Side-chain changes in a minibinder for an ABM domain protein

The target is an ABM domain-containing protein from Actinomycetes: MTTISTPATIIIAGRVFLPPEQVRDYLADAQALYPIGEANPGARLISFGLDDEAAGVVTILEHFGSQEAQDRHFSHPDVVAFLTKWSPLMRNEVLKFDASNERNPTEA

The starting design is a minibinder of 66 residues: EKITVIFWADIVIVKRGDDYYMVRLDGPIPEELKEELRKLDDEEEAVELLKEYAEKNGIPYKITKR

Computed backbone of the complex, before any changes:
Amino acid sequence: MTTISTPATIIIAGRVFLPPEQVRDYLADAQALYPIGEANPGARLISFGLDDEAAGVVTILEHFGSQEAQDRHFSHPDVVAFLTKWSPLMRNEVLKFDASNERNPTEA
Amino acid sequence: EKITVIFWADIVIVKRGDDYYMVRLDGPIPEELKEELRKLDDEEEAVELLKEYAEKNGIPYKITKR
């Protein structure tokens, strides 16, 4: 029952693995990215969540309204600088998904 | 000056100093290719290798230079 569909949005989700002693610094640096997301109308959610500090695990959830919004976010110089700083210390397992039919899960 | 190659989801950033290429690939990057890219010391060579891989495998891509 999808006679009319909304355009697909984009979810990037997964995990980052870091030396445990650096997880808090990573999350602190990530705080600087939230205003960048707020300034980008198509960046619907930018979230870095502490999963398991002792194992060095951070959960990533990013939601963009369009490919243009994703491209705008990742071309921001502060986002590039963040990824550049942490790339040698982290391993990431993040995937990209096209998402559609967004709805409140309790909606009729 | 050494290049940095960063992988995040479908994005590869190839960076030297303040300049970089952003390469978005709509397809998988084999681990062997990632290892090869990390060994290069020339950003245009790295971008060309990604482009050749994408074209050979029919993977849509977009390259932006900053």

The target site spans helices and strands. The helices present polar Gln67, Gln70, Asp71 and Ser75 along with hydrophobic Phe74, Val80 and Leu83, while the strands contribute Ile12, Asn92, Val94 and Lys96. The binder meets this surface with four strands and a loop. Nothing here has been assayed; all structures and effects on binding are a model's predictions.

Every change is made in the binder, and each mutant is compared with the parent sequence, meaning the best design up to that point.

The first mutant combines p.Met22Ala in strand 3 with p.Lys62Glu in strand 4, and the modelled interaction gets much weaker. Met22 rests against target Phe74, which alanine hardly reaches. Lys62 forms a salt bridge with target Asp71, whereas glutamate carries the same charge as Asp71 and finds no lasting partner. Either loss could explain the result.

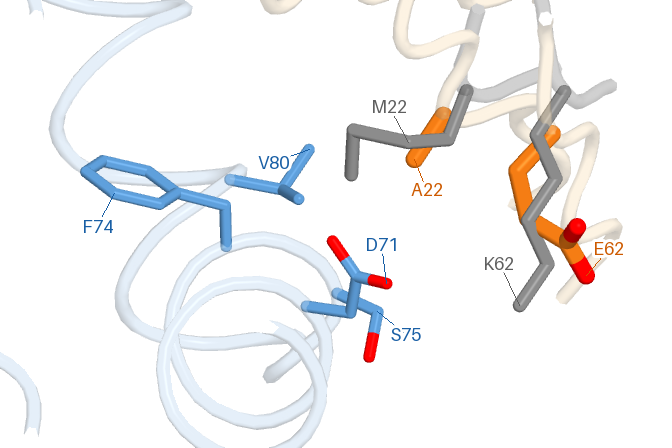
The changes p.Met22Ala and p.Lys62Glu near target Asp71 and Phe74, with old side chains in gray, new ones in orange and target residues in blue. Each close-up shows one of several predicted models, with close polar atoms joined by dashes; the text goes by what most predictions agree on, which may be fewer bonds.

Pairing p.Asp10Asn in the loop with p.Ile11Lys in strand 2 is predicted to diminish binding sharply. In the parent sequence, Asp10 forms a hydrogen bond with target Gln70 and a salt bridge with target Lys96, while Ile11 lies against target Phe74. The mutant cannot be placed reliably, but neutralizing the aspartate and bringing a charge to a hydrophobic contact are both plausible costs.

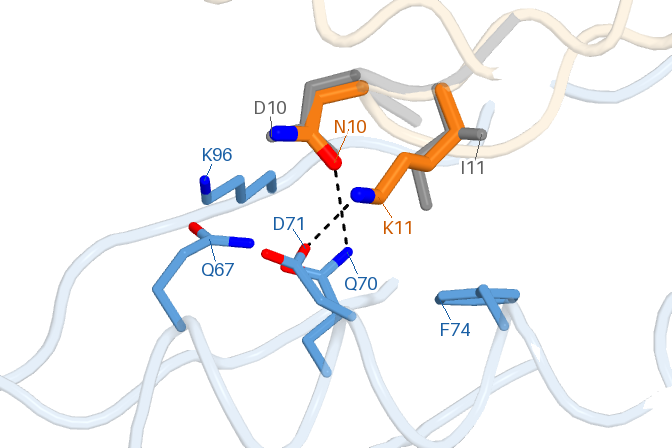
The changes p.Asp10Asn and p.Ile11Lys, with target Gln70, Phe74 and Lys96.

In strand 1, p.Ile6Leu and p.Trp8Met together are predicted to destabilize the complex greatly. Ile6 contacts target Leu83, Thr84 and Ser87. Trp8 occupies a largely hydrophobic pocket that includes target Val16, Ile60, Phe74, Leu83, Met90 and Val94, and hydrogen-bonds to target Glu62. The mutant's position is uncertain; a slender methionine may fill this pocket poorly, although the leucine could also contribute.

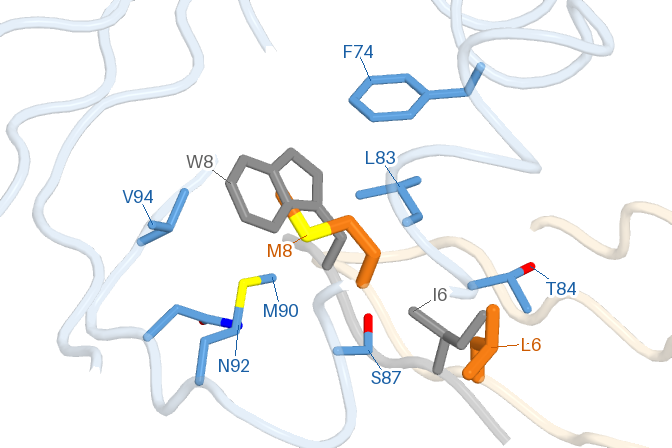
The changes p.Ile6Leu and p.Trp8Met among target Phe74, Leu83, Thr84 and Met90.

With p.Met22Gln alone, the binder is less likely to bind, by the model. Glutamine forms hydrogen bonds to the side chain and backbone of target Ser75, but both binder position 22 and Ile11 lose their contact with target Phe74. The new polar bonds apparently do not repay the lost packing.

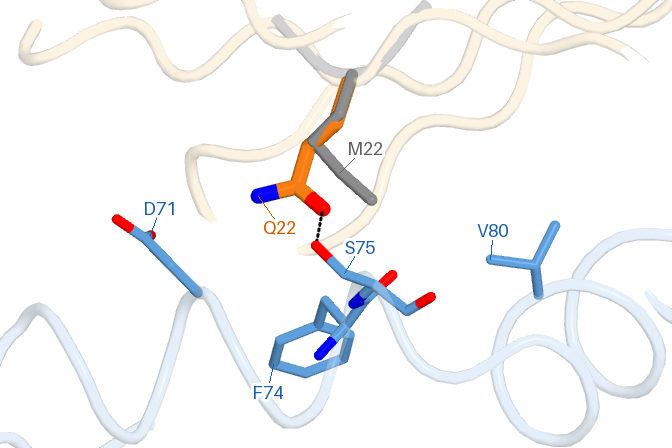
The change p.Met22Gln beside target Phe74 and Ser75.

Next come p.Phe7Leu in strand 1 and p.Ile11Val, which make the modelled interaction weaker. Leu7 keeps the backbone hydrogen bond to target Asn92, and Val11 still meets target Phe74. Binder Ile6 loses touch with target Ser87, but otherwise the contacts offer little explanation.

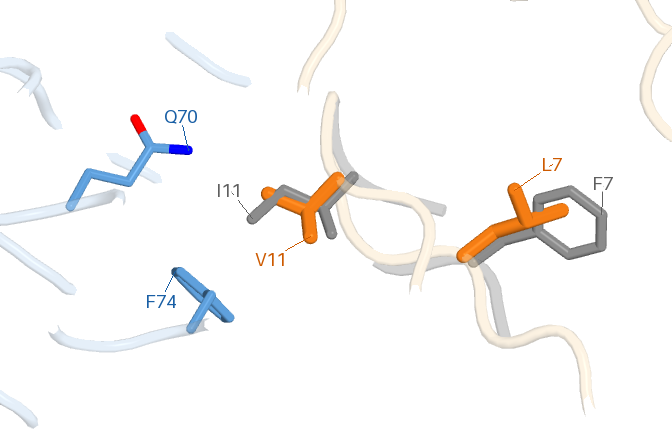
The changes p.Phe7Leu and p.Ile11Val, with target Gln70 and Phe74.

The combination of p.Trp8Phe and p.Met22Val is predicted to boost binding. Phenylalanine keeps an aromatic ring in the pocket, though it gives up target Val16 and the hydrogen bond to target Glu62. Position 22 shifts from target Phe74 to Ser75, and binder Ile13 gains contact with target Leu83. The smaller side chains may let the strands settle better, but neither can be credited alone. This mutant becomes the parent sequence.

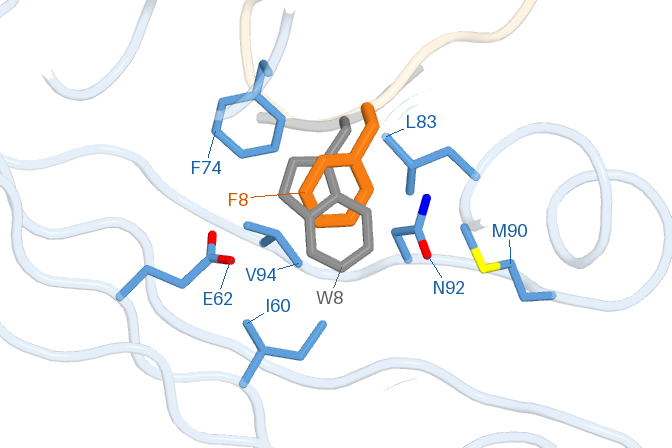
The change p.Trp8Phe among target Ile60, Glu62, Phe74, Leu83 and Val94.

When strand 3 receives p.Tyr20Val and p.Val22Trp, the modelled interaction gets far weaker. Tyr20 hydrogen-bonds to the backbone of target Ser75 and lies against target Pro77 and Val80; valine only grazes Val80. Trp22 adds contacts with target Asp71 and Phe74, yet binder Phe8 loses target Ile60 and binder Lys15 loses target Val80. The missing tyrosine, the bulky tryptophan or both may unseat the binder.

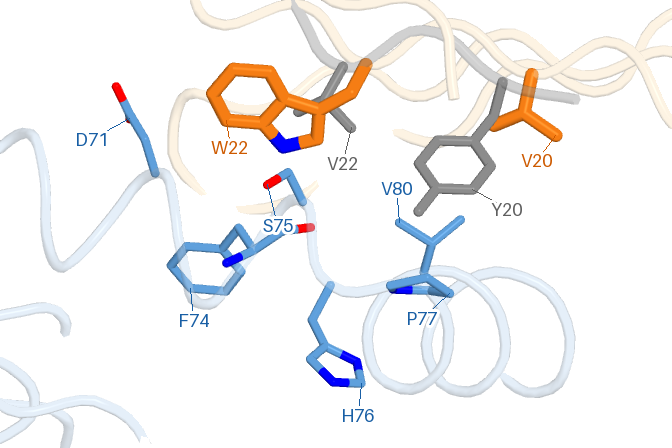
The changes p.Tyr20Val and p.Val22Trp, with target Phe74, Ser75, Pro77 and Val80.

A mutant carrying p.Ala9Gln in the loop and p.Arg24Tyr in strand 3 is much less likely to bind, by the model. Ala9 ordinarily sits against target Ile12, and Arg24 lies along target Gln67 while forming a salt bridge with target Asp71. No dependable arrangement emerges for the mutant. Tyrosine cannot supply the positive charge, and glutamine may crowd the loop.

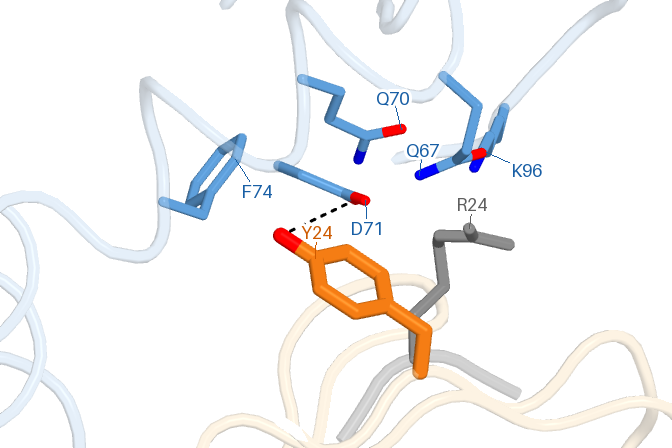
The change p.Arg24Tyr near target Gln67, Asp71 and Lys96.

At the end of strand 4, p.Arg66His leaves predicted binding about the same. The hydrogen bond from Arg66 to target Ser75 gives way to a glancing contact, while binder Phe8 and Tyr20 lose target Ile60 and Pro77, respectively. These contacts seem dispensable here, and the parent sequence keeps its arginine.

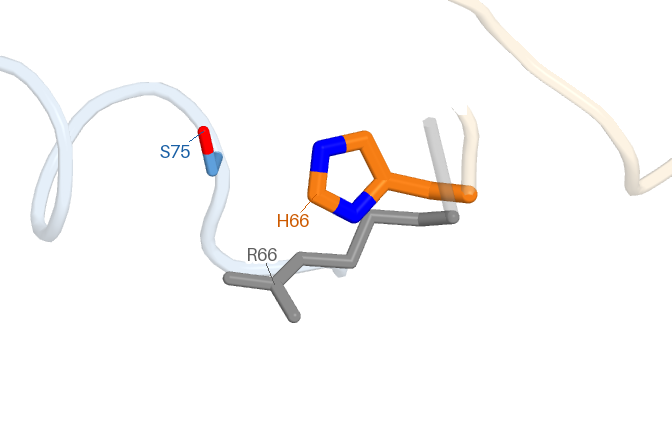
The change p.Arg66His next to target Ser75.

Together, p.Ile6Val and the strand 4 change p.Thr64Lys have little effect on the strength of the modelled interaction. Val6 retains target Leu83 and Ser87 but not Thr84, and binder Phe8 loses target Ile60. Lys64 leans on target Ser75, which threonine only brushes. The changes could be neutral or could offset each other, and the pair is not adopted.

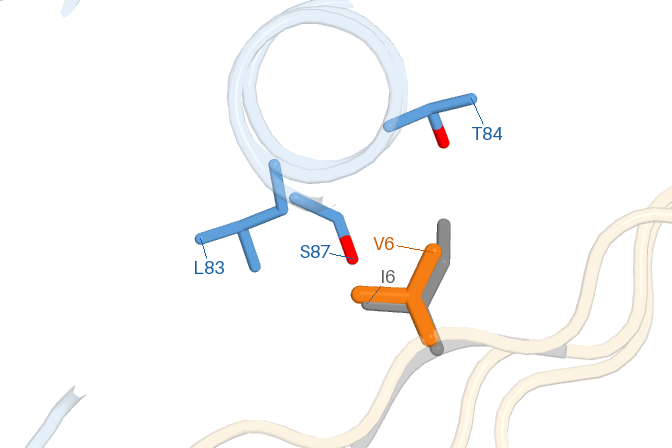
The change p.Ile6Val, with target Leu83, Thr84 and Ser87.

Introducing p.Ile11Leu with p.Arg24Thr is predicted to destabilize the complex severely. The model finds no trustworthy placement, so the new contacts are unknown. Short, neutral threonine cannot reproduce the salt bridge to target Asp71, and leucine's different branching may fit target Phe74 less well.

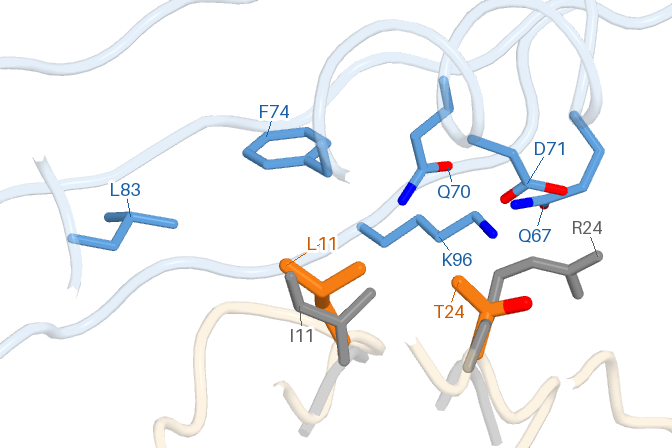
The changes p.Ile11Leu and p.Arg24Thr near target Gln67, Asp71 and Phe74.

On its own, p.Ile6Val is predicted to stabilize the complex. Valine again keeps target Leu83 and Ser87 and releases Thr84, while binder Phe8 loses target Ile60. Lost contacts do not readily explain a gain, though the smaller side chain may sit more comfortably against the helix. The comparison suggests that Lys64 cancels this benefit in the earlier pair. Val6 joins the parent sequence.

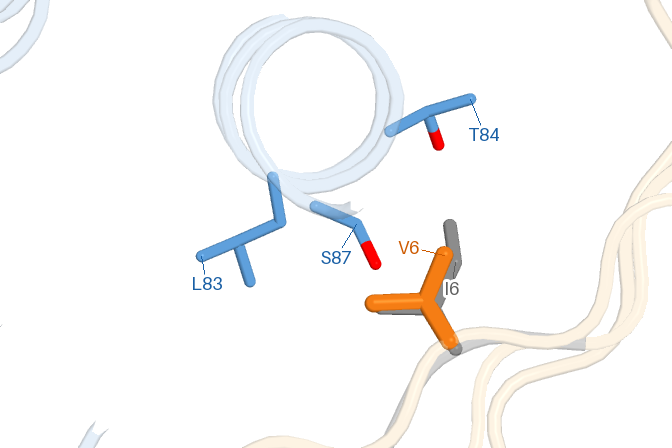
The change p.Ile6Val beside target Leu83, Thr84 and Ser87.

The single change p.Arg24Lys makes the modelled interaction much weaker. Lysine still touches target Gln67 and no longer puts a like charge close to target Lys96, but the salt bridge to target Asp71 disappears. Positive charge alone therefore seems insufficient: the bridge probably needs arginine's longer reach and its flat guanidinium group, which pairs well with a carboxylate.

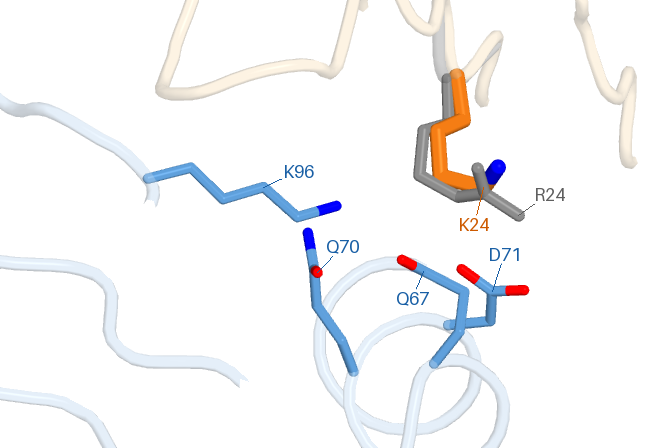
The change p.Arg24Lys among target Gln67, Gln70, Asp71 and Lys96.

Back in strand 1, p.Thr4Arg with p.Phe8Met is predicted to diminish binding. Arg4 lies against target Thr84 and hydrogen-bonds to its backbone, where Thr4 makes only slight contact. Met8 keeps target Leu83 and Asn92 but loses Phe74 and Val94. Both mutants containing Met8 fare poorly, which suggests that the pocket prefers a ring, although neither tests methionine alone.

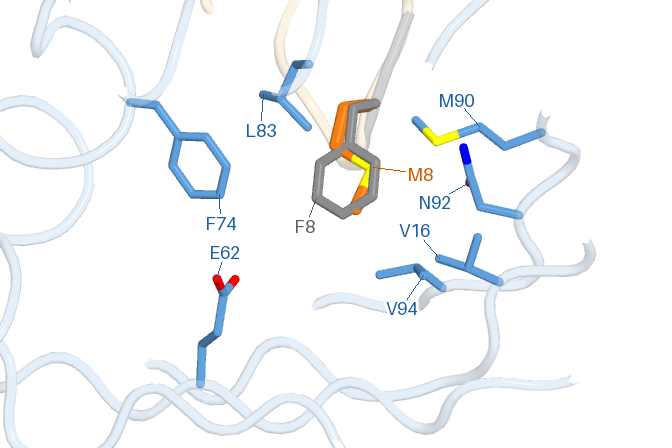
The change p.Phe8Met, with target Phe74, Leu83, Asn92 and Val94.

With p.Phe7Leu and p.Phe8Trp, the mutant is about as likely to bind as the parent sequence, by the model. Tryptophan regains target Val16, Ile60 and Met90 and the hydrogen bond to target Glu62. Leu7 makes a backbone hydrogen bond to target Asn92, which Phe7 now scarcely meets, and binder Val6 reaches target Thr84. More contacts need not mean a better design, and neither change is kept.

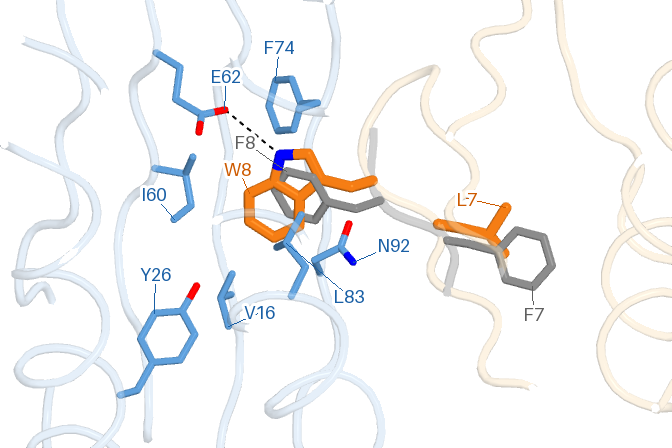
The changes p.Phe7Leu and p.Phe8Trp near target Val16, Ile60, Glu62 and Asn92.

Combining p.Tyr20Trp with p.Arg24Tyr is predicted to diminish binding greatly. Trp20 still covers target Pro77 and Val80 but lacks the hydrogen bond to the backbone of target Ser75. Tyr24 meets target Gln70 and Asp71, replacing the salt bridge with a hydrogen bond. Binder Phe8 and Ala9 also lose target Asn92 and Ile12, respectively, so the disturbance appears to spread across the interface.

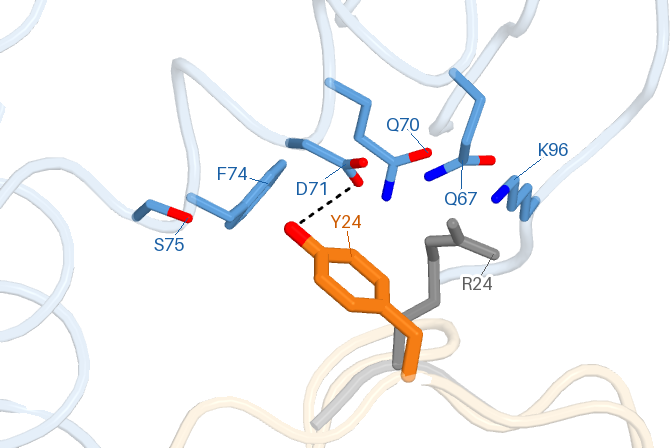
The change p.Arg24Tyr beside target Gln67, Gln70 and Asp71.

After p.Glu43Met in helix 2 and p.Thr64Ile, the modelled interaction gets stronger. Position 43 makes no persistent target contact with either side chain. Ile64 keeps the contact that Thr64 now has with target Ser75 and extends to target Asp71. This added packing is the more direct explanation, but an indirect effect of Met43 cannot be excluded. Both changes enter the parent sequence.

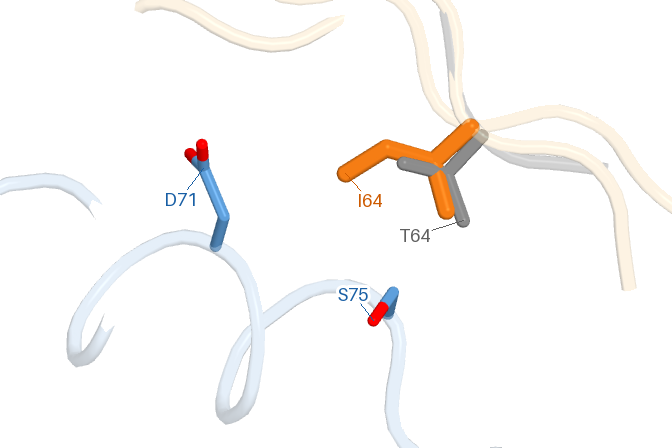
The change p.Thr64Ile, with target Asp71 and Ser75.

The change p.Arg66Tyr is predicted to destabilize the complex markedly. In this parent sequence Arg66 only skims target Ser75, and tyrosine does the same, so the contacts do not account for the result. Arginine stays.

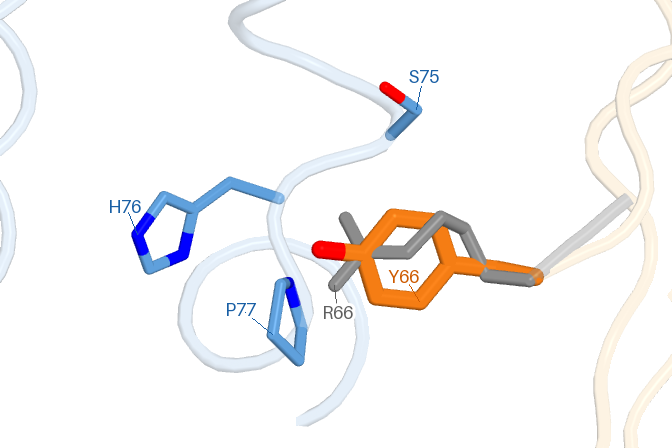
The change p.Arg66Tyr near target Ser75, His76 and Pro77.

The best design overall carries p.Ile6Val, p.Trp8Phe, p.Met22Val, p.Glu43Met and p.Thr64Ile. It is far more likely to bind than the starting design, by the model, and its interface is predicted with confidence.

Its sequence is: EKITVVFFADIVIVKRGDDYYVVRLDGPIPEELKEELRKLDDMEEAVELLKEYAEKNGIPYKIIKR

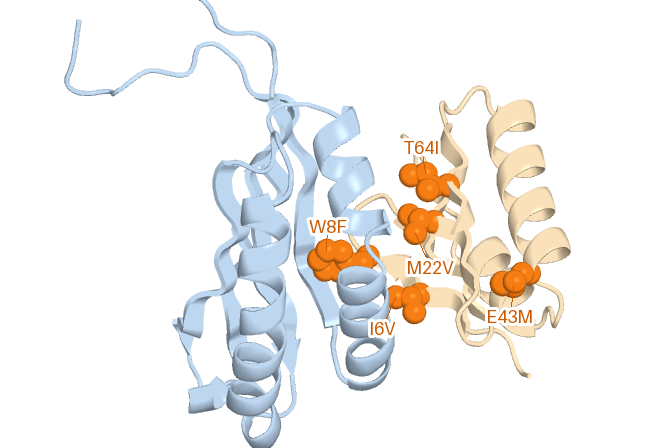
The whole final complex, with the target in pale blue, the binder in pale orange and the side chains that differ from the start as orange spheres.

Against this target, the predictions favor a hydrophobic centre bordered by well-placed polar groups. Binder position 8 suits an aromatic ring, phenylalanine or tryptophan, among target Phe74, Leu83 and Val94. Valine is preferred to isoleucine at position 6, while binder Ile11 and Ile13 cover target Phe74, Val80 and Leu83. Branched nonpolar side chains at binder positions 22 and 64 suit the surface around target Ser75, although each is tested only alongside another change.

At the border, the clearest predicted preference is for binder Arg24 opposite target Asp71, where even lysine falls short. Paired changes also support keeping binder Asp10 for target Gln70 and Lys96, binder Tyr20 for the backbone of target Ser75, and binder Lys62 for target Asp71. The predictions disfavor glutamine at binder position 22, tyrosine at 66 and, less certainly, methionine at 8, a charge at 11 and tryptophan at 22. In general, they favor preserving the salt bridges and the aromatic anchor over adding contacts at their expense.